# Side-chain changes in a nanobody against an Isosphaeraceae thioredoxin family protein

The target was a thioredoxin family protein from Isosphaeraceae, with the sequence: MTNPRPIPGWTPSTPEISGASIHDLAQRHPALAVHFWAPWNGHDPTMDRNIQPIRERFAGRVHFVSCNIDLAANDELARRCRIRNVPTLVVLVDGDPREPIVGCRGPDTLAAAIEVRLVSSESKRWRPFGTR

The starting nanobody, numbered sequentially rather than by an antibody scheme, was: QVQLVESGGGSVQAGGSLRLSCAASGVTSSIRVMGWFRQAPGKQREFVAAINIGLGLIYYADSVKGRFTITRDNAKNTMYLQMDSLKPEDTAVYYCNAKLLVSDTEVKEYWGQGTQVTVSS

Co-folded model of the target and the binder:
Amino acid sequence: MTNPRPIPGWTPSTPEISGASIHDLAQRHPALAVHFWAPWNGHDPTMDRNIQPIRERFAGRVHFVSCNIDLAANDELARRCRIRNVPTLVVLVDGDPREPIVGCRGPDTLAAAIEVRLVSSESKRWRPFGTR
Amino acid sequence: QVQLVESGGGSVQAGGSLRLSCAASGVTSSIRVMGWFRQAPGKQREFVAAINIGLGLIYYADSVKGRFTITRDNAKNTMYLQMDSLKPEDTAVYYCNAKLLVSDTEVKEYWGQGTQVTVSS
């Protein structure tokens, strides 16, 4: 298995956000999908490519954005979303994060995982791993 | 002035072990990320391992998982890479990298000069 190489200067194709802006963004978009990424991680470009074909499938339902975990402004959001790896996609429904989608997934698998997070009643009872 | 100095490189036979160190000096702000990259002759530099200090997360490239272990001595601004079960394809110059806090939305990246690791069959 070959080691994917980071691409110098590469950033995700979805809009970059700051954790400080997440409340305002959540007011405008009832469902968000946040791609947590790092510049040094060669798997993040693959994740970004897999996101592109599904953005249109979710147009009007889910707003896709990116969040760079190397930046300190994003620490609170990353902790709230229980980020342990990159790439990770987290769906926020009405500002509440659902269970993380960890690792690269093919587009169909990723879309199915997003759908589960959108309709789950667990958003009101979701507990981060390792609490209680 | 921020300086990163690698040490611990050398030559070993396949299956052997080496431990690299990266000492950061002249650091006047918080270190956000420390990591290791490597470059073999004629190839592009590739990621090996990193510690995101702010989040407490550790990452490894797939090719080194289970063989390499990254650790950090918080008190000394020193990072280590324990390399076990070395293979000839691990032969490369290993570079230390650090991203230091400039602001909550900005880091500044620094590189060491590199240390050679040679693994013979």

All structures and binding outcomes described here were computed, and none was measured.

## G54Y

With G54Y, predicted binding was worse than for the starting design, which remained the running best. The binder's G54, in CDR2, had made a backbone hydrogen bond to R79 in a target helix. Tyrosine lost that bond and lay against the target's D75, while the neighbouring binder residue L55 lost its own contact with D75. The binder's D62 gained a contact with the target's N3. Glycine allows close approach and unusual backbone angles, and the bond to R79 may have depended on either.

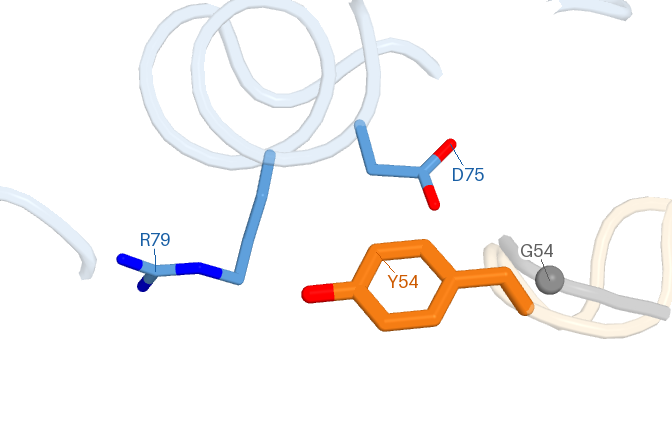
G54Y is shown beside target D75 and R79, with the old side chain in gray, the new one in orange and target residues in blue. The close-ups each come from a single predicted structure, whose polar contacts are dashed; only those that persist from model to model count as bonds in the text.

## L55F

Predicted affinity after L55F was greatly reduced. In CDR2, leucine had rested against D75, A78 and R79 of the target helix. Phenylalanine kept D75 and A78 but exchanged R79 for the target's I69. The binder's R32 and L101 gained contacts, while its framework residue F37 came away from the target's W40. A flat, rigid ring apparently could not reproduce the fit of leucine, although both are hydrophobic.

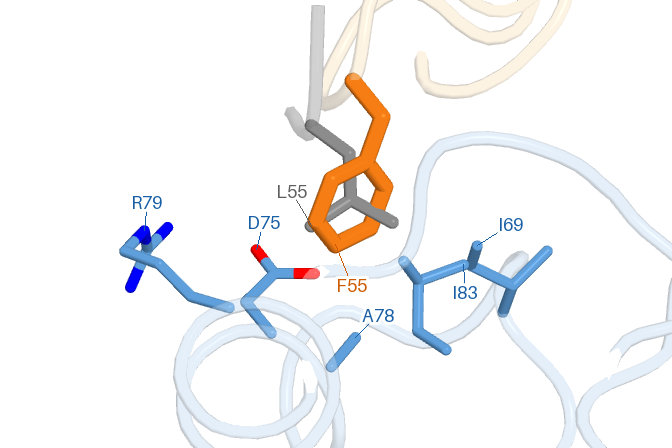
L55F is shown with target I69, D75, A78, R79 and I83.

## L55A

The modelled grip of the L55A variant loosened sharply. No reliable bound arrangement was predicted, so its contacts could not be assigned. Alanine lacks the forked end with which leucine could reach across the target's D75, A78 and R79, suggesting that this hydrophobic coverage helped to seat CDR2.

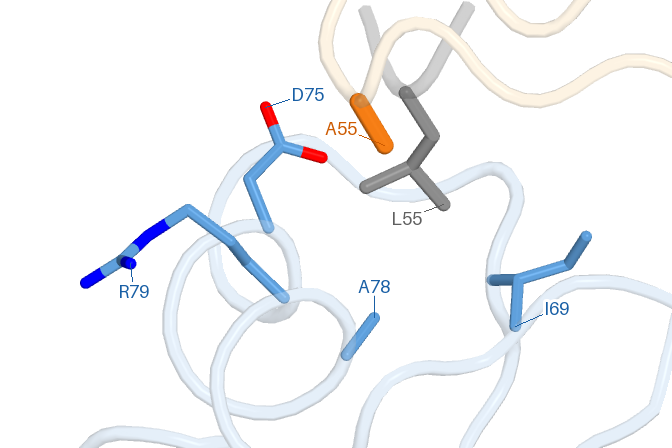
L55A is shown with target I69, D75, A78 and R79.

## N52W

For the N52W variant, computed affinity declined steeply. The binder's N52, also in CDR2, had formed a hydrogen bond to the backbone of I69 in a target loop. With tryptophan, the nanobody could not be placed with confidence. The large indole probably neither fitted the space nor replaced the bond made by the compact amide.

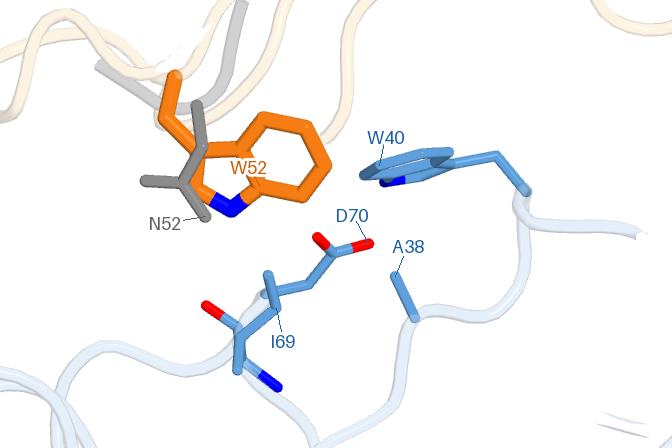
N52W, laid onto the earlier design's pose, is shown with target A38, W40, I69 and D70.

## V33A

In predicted binding, the V33A variant was impaired. The binder's V33, in CDR1, had leaned on the target's D70, whereas alanine made no consistent contact. The binder's Y59 also lost touch with the target's V86, and new contacts from binder residues R32, Q44 and K99 did not compensate. Even an acidic residue offers some nonpolar surface, and valine's extra methyl groups were probably needed to reach it.

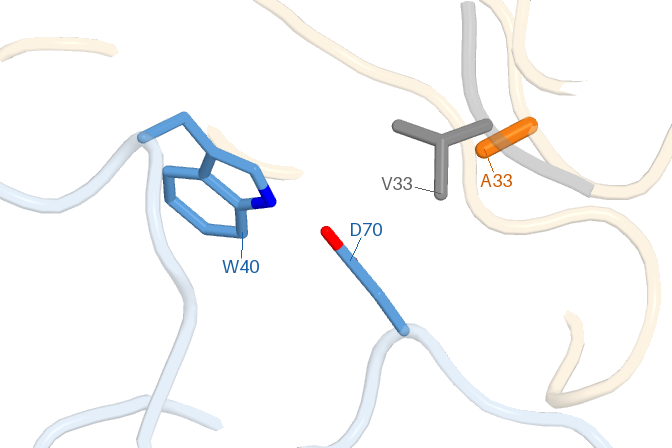
V33A is shown with target W40 and D70.

## G54F

Against the running best, G54F was predicted to bind far worse. Like tyrosine, phenylalanine at this CDR2 position met the target's D75 and gave up the backbone bond to R79. The disturbance spread further, separating the binder's V33, L55 and Y59 from the target's D70, D75 and I69, respectively. Either ring seemed to crowd out neighbouring contacts.

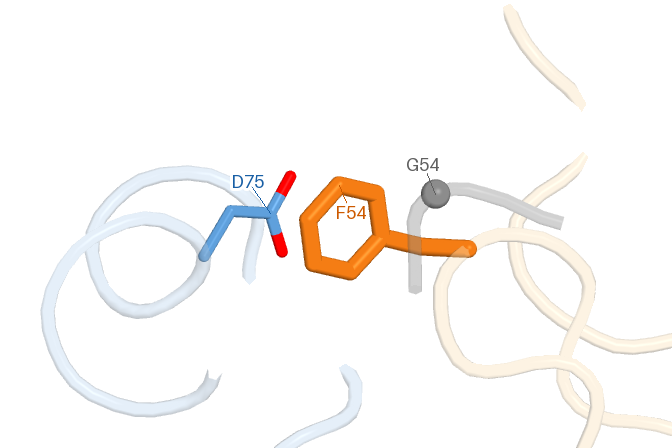
G54F is shown beside target D75.

## G54R

Expected affinity after G54R was much reduced. Arginine might in principle have paired with the target's D75, but the prediction gave no dependable complex. Together with the aromatic variants, this suggested that binder position 54 had little room for a large side chain, whatever its chemistry.

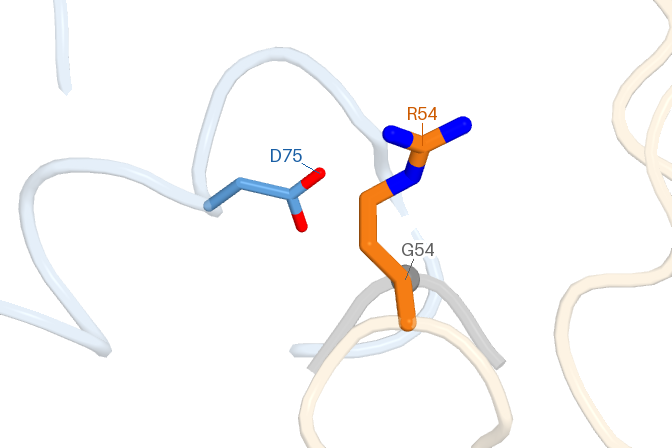
G54R is shown beside target D75.

## L55I

The predicted grip of the L55I variant loosened. Isoleucine touched the target's I69, D75 and A78 but, like phenylalanine, missed R79. The binder's Y59 left the target's I69 and formed a hydrogen bond to the backbone of V86, and the binder's L57 reached the target's N85. Isoleucine matches leucine in size but branches nearer the backbone, so shape appeared to matter as well as hydrophobic bulk.

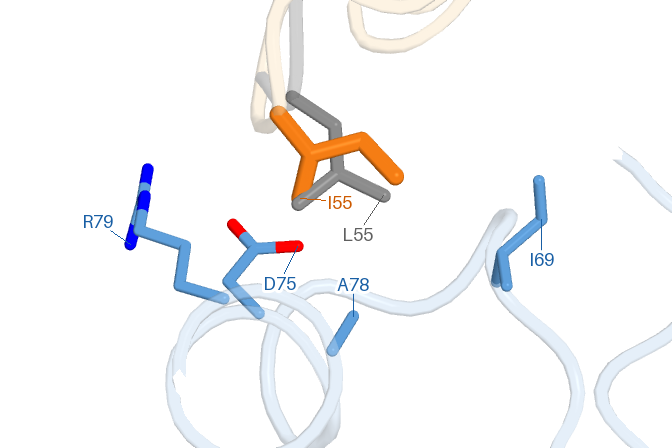
L55I is shown with target I69, D75, A78 and R79.

## Y59F

For the Y59F variant, predicted affinity improved greatly, and it became the running best. Tyrosine in CDR2 had lain among the target loop residues W40, I69, N85 and V86. Phenylalanine retained W40, I69 and N85, losing only V86, so the contacts alone did not explain the gain. Burying a hydroxyl is costly unless a good hydrogen bond replaces those it made with water. Removing it may have avoided that cost while preserving the ring's packing.

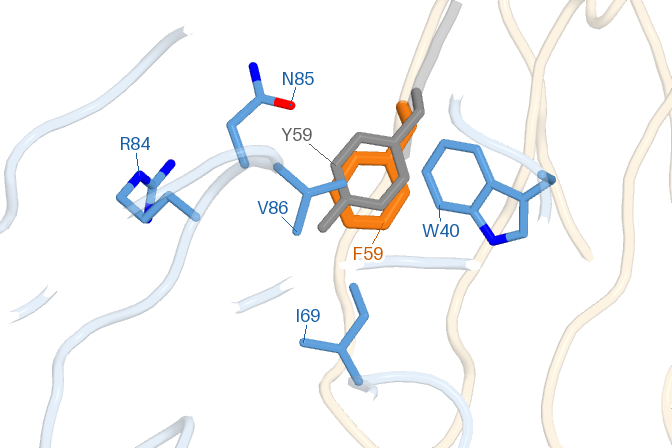
Y59F is shown with target W40, I69, R84, N85 and V86.

## K99E

In computed binding, the K99E variant was improved, and Y59F/K99E became the running best. The binder's K99, in CDR3, had formed a salt bridge with the target's D70. Glutamate still lay against D70, now placing like charges close together, which would ordinarily be unfavourable.

Elsewhere, the binder's framework engaged the target's N-terminal segment. Binder F37 met target R5, binder Q44 met target P4, and binder R45 formed a backbone-to-backbone hydrogen bond with target R5. These additions may have outweighed the lost salt bridge, although the contacts did not reveal how the change brought them about.

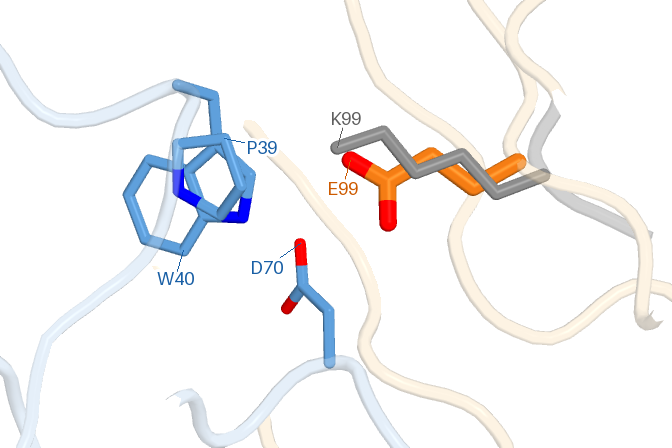
K99E is shown with target P39, W40 and D70.

## F59A

Compared with the running best, F59A was predicted to be far worse. Alanine kept a contact with the target's W40 but could not reach I69 or N85. The binder's A50, N52 and L55 picked up contacts nearby, while its Q44, F47 and V107 lost the target's P4, N3 and L71, respectively. Read alongside Y59F, this suggested that the ring was valuable for filling the space between target loops, and that only the hydroxyl had been dispensable.

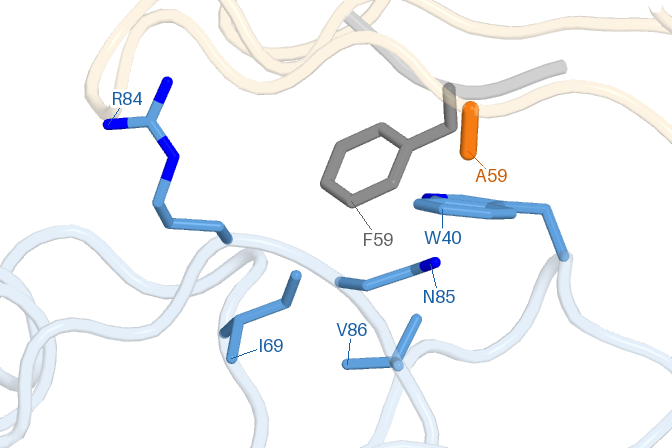
F59A is shown with target W40, I69, R84, N85 and V86.

## E109K

Modelled affinity after E109K was reduced. In the running best, E109 of CDR3 formed a salt bridge with the target's R5. Lysine lost it and merely grazed the target's P39. The binder's F37, Q44 and R45 also lost their contacts with the target's P4 and R5, although its S63 gained a hydrogen bond to the target's N3. The acidic side chain probably helped hold R5 against the framework, where a positive charge would repel it.

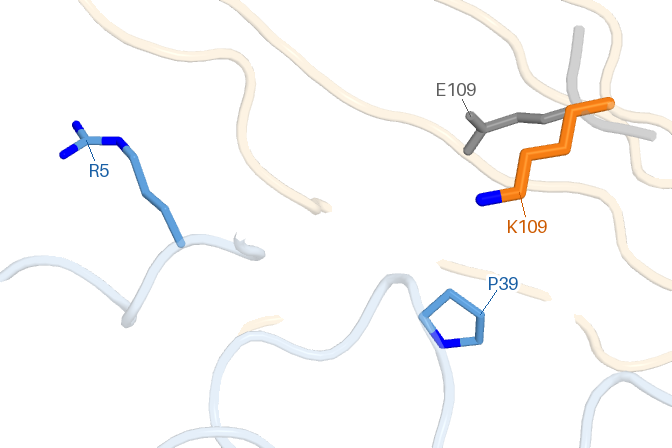
E109K is shown with target R5 and P39.

## T105S

The predicted grip of the T105S variant neither tightened nor loosened appreciably, and the change was not kept. At this CDR3 position, threonine and serine both only brushed the target's L71 and A73. Threonine's extra methyl group evidently contributed little at the edge of the interface.

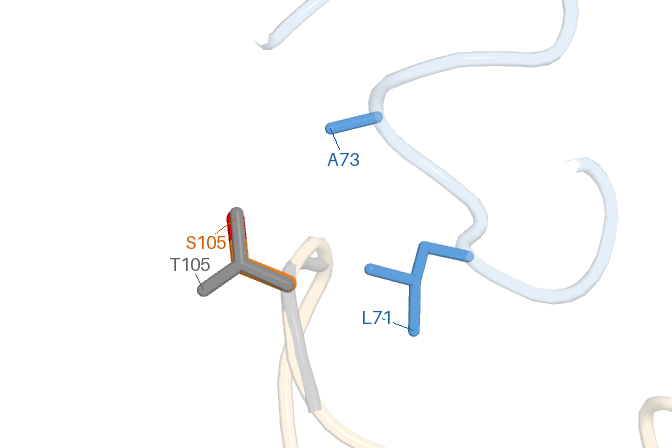
T105S is shown with target L71 and A73.

## L57F

For the L57F variant, expected affinity declined sharply. Leucine in CDR2 had rested on R84 in a target loop, and phenylalanine touched both R84 and I83. However, the binder's F37, Q44 and R45 lost their hold on the target's P4 and R5. The larger ring may have shifted the nanobody enough to trade that framework patch for a small local gain.

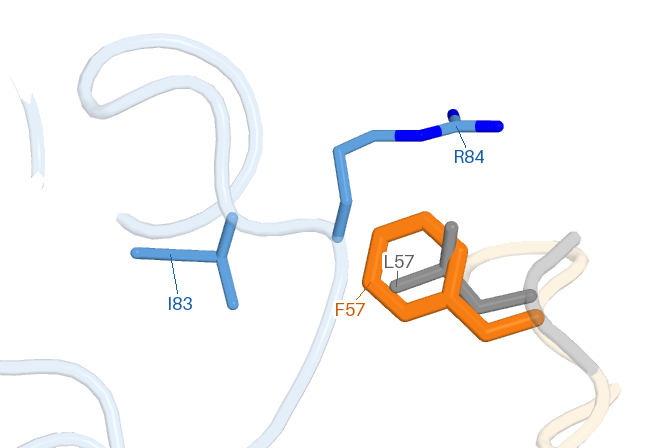
L57F is shown with target I83 and R84.

## A50Y

In predicted binding, the A50Y variant was impaired. In the running best, A50 of CDR2 made only marginal contact with the target's W40. Tyrosine packed against W40, with no evident loss elsewhere, so the contacts did not account for the result. Crowding was one possibility, since the binder's F37, F47 and F59 already surrounded that tryptophan.

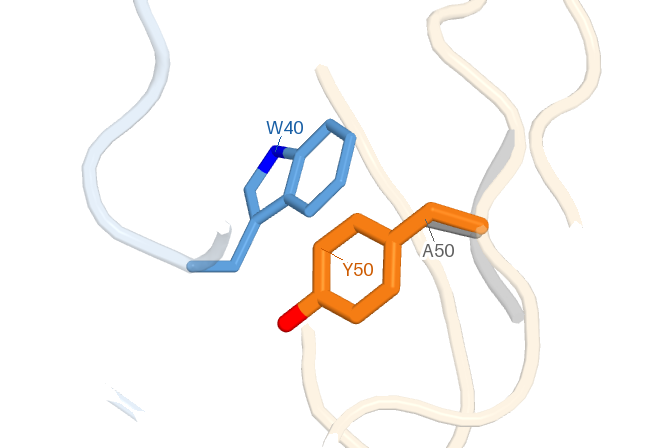
A50Y is shown beside target W40.

## L55R

Relative to the running best, L55R was predicted to bind far worse. Leucine's contacts with the target's D75, A78 and R79 gave way to a complex too uncertain to interpret. Although D75 offered an opposite charge, arginine would also have approached the positive R79 and replaced a compact hydrophobic group. As with the other replacements here, the likely problem was the loss of leucine's particular fit.

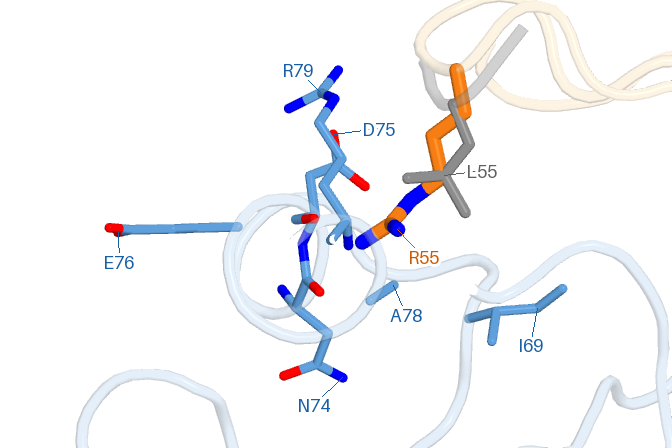
L55R, laid onto the earlier design's pose, is shown with target I69, N74, D75, E76, A78 and R79.

## The resulting design

The best design overall was Y59F/K99E, which had a confidently modelled interface and was predicted to bind far better than the starting nanobody.

Its sequence was: QVQLVESGGGSVQAGGSLRLSCAASGVTSSIRVMGWFRQAPGKQREFVAAINIGLGLIFYADSVKGRFTITRDNAKNTMYLQMDSLKPEDTAVYYCNAELLVSDTEVKEYWGQGTQVTVSS

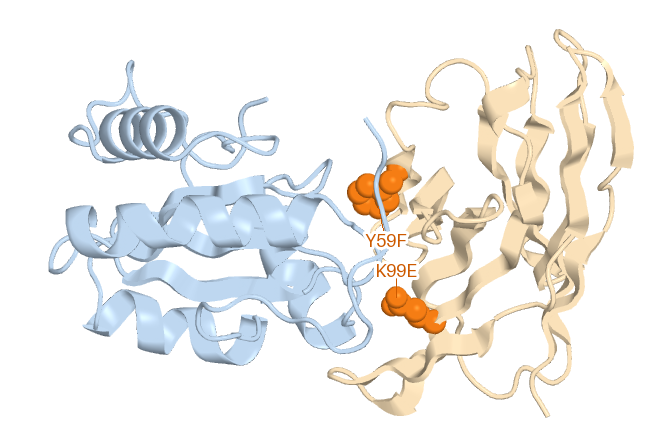
The whole final complex is shown with the target in pale blue, the binder in pale orange and the side chains changed by Y59F/K99E as orange spheres.

## What the predictions favoured

The predictions favoured a closely fitted CDR2. Against the target helix bearing D75, A78 and R79, the binder did best with glycine at 54 and leucine at 55. Beside the target loops, the preferred binder residues were a compact hydrogen-bonding asparagine at 52, leucine at 57 against R84, and a ring without a hydroxyl at 59 among W40, I69 and N85. Alanine was preferred to tyrosine at 50.

Near the target's D70, the binder fared better with valine than alanine at 33, and with glutamate than lysine at 99. The latter preference coincided with framework contacts to the target's P4 and R5, and did not show that like charges were desirable in themselves. An acidic residue at binder position 109 suited the target's R5, while 105 accepted threonine or serine. The binder's R32 and D104 also formed hydrogen bonds with the target stretch from D70 to A73, but were never varied.

The predictions disfavoured added bulk at binder positions 50, 52, 54 and 57, truncation at 33, 55 and 59, and a positive charge at 55 or 109. An extra local contact was a poor guide when it came at the expense of the bond to the target's R79 or the framework's hold on the target's N-terminal segment.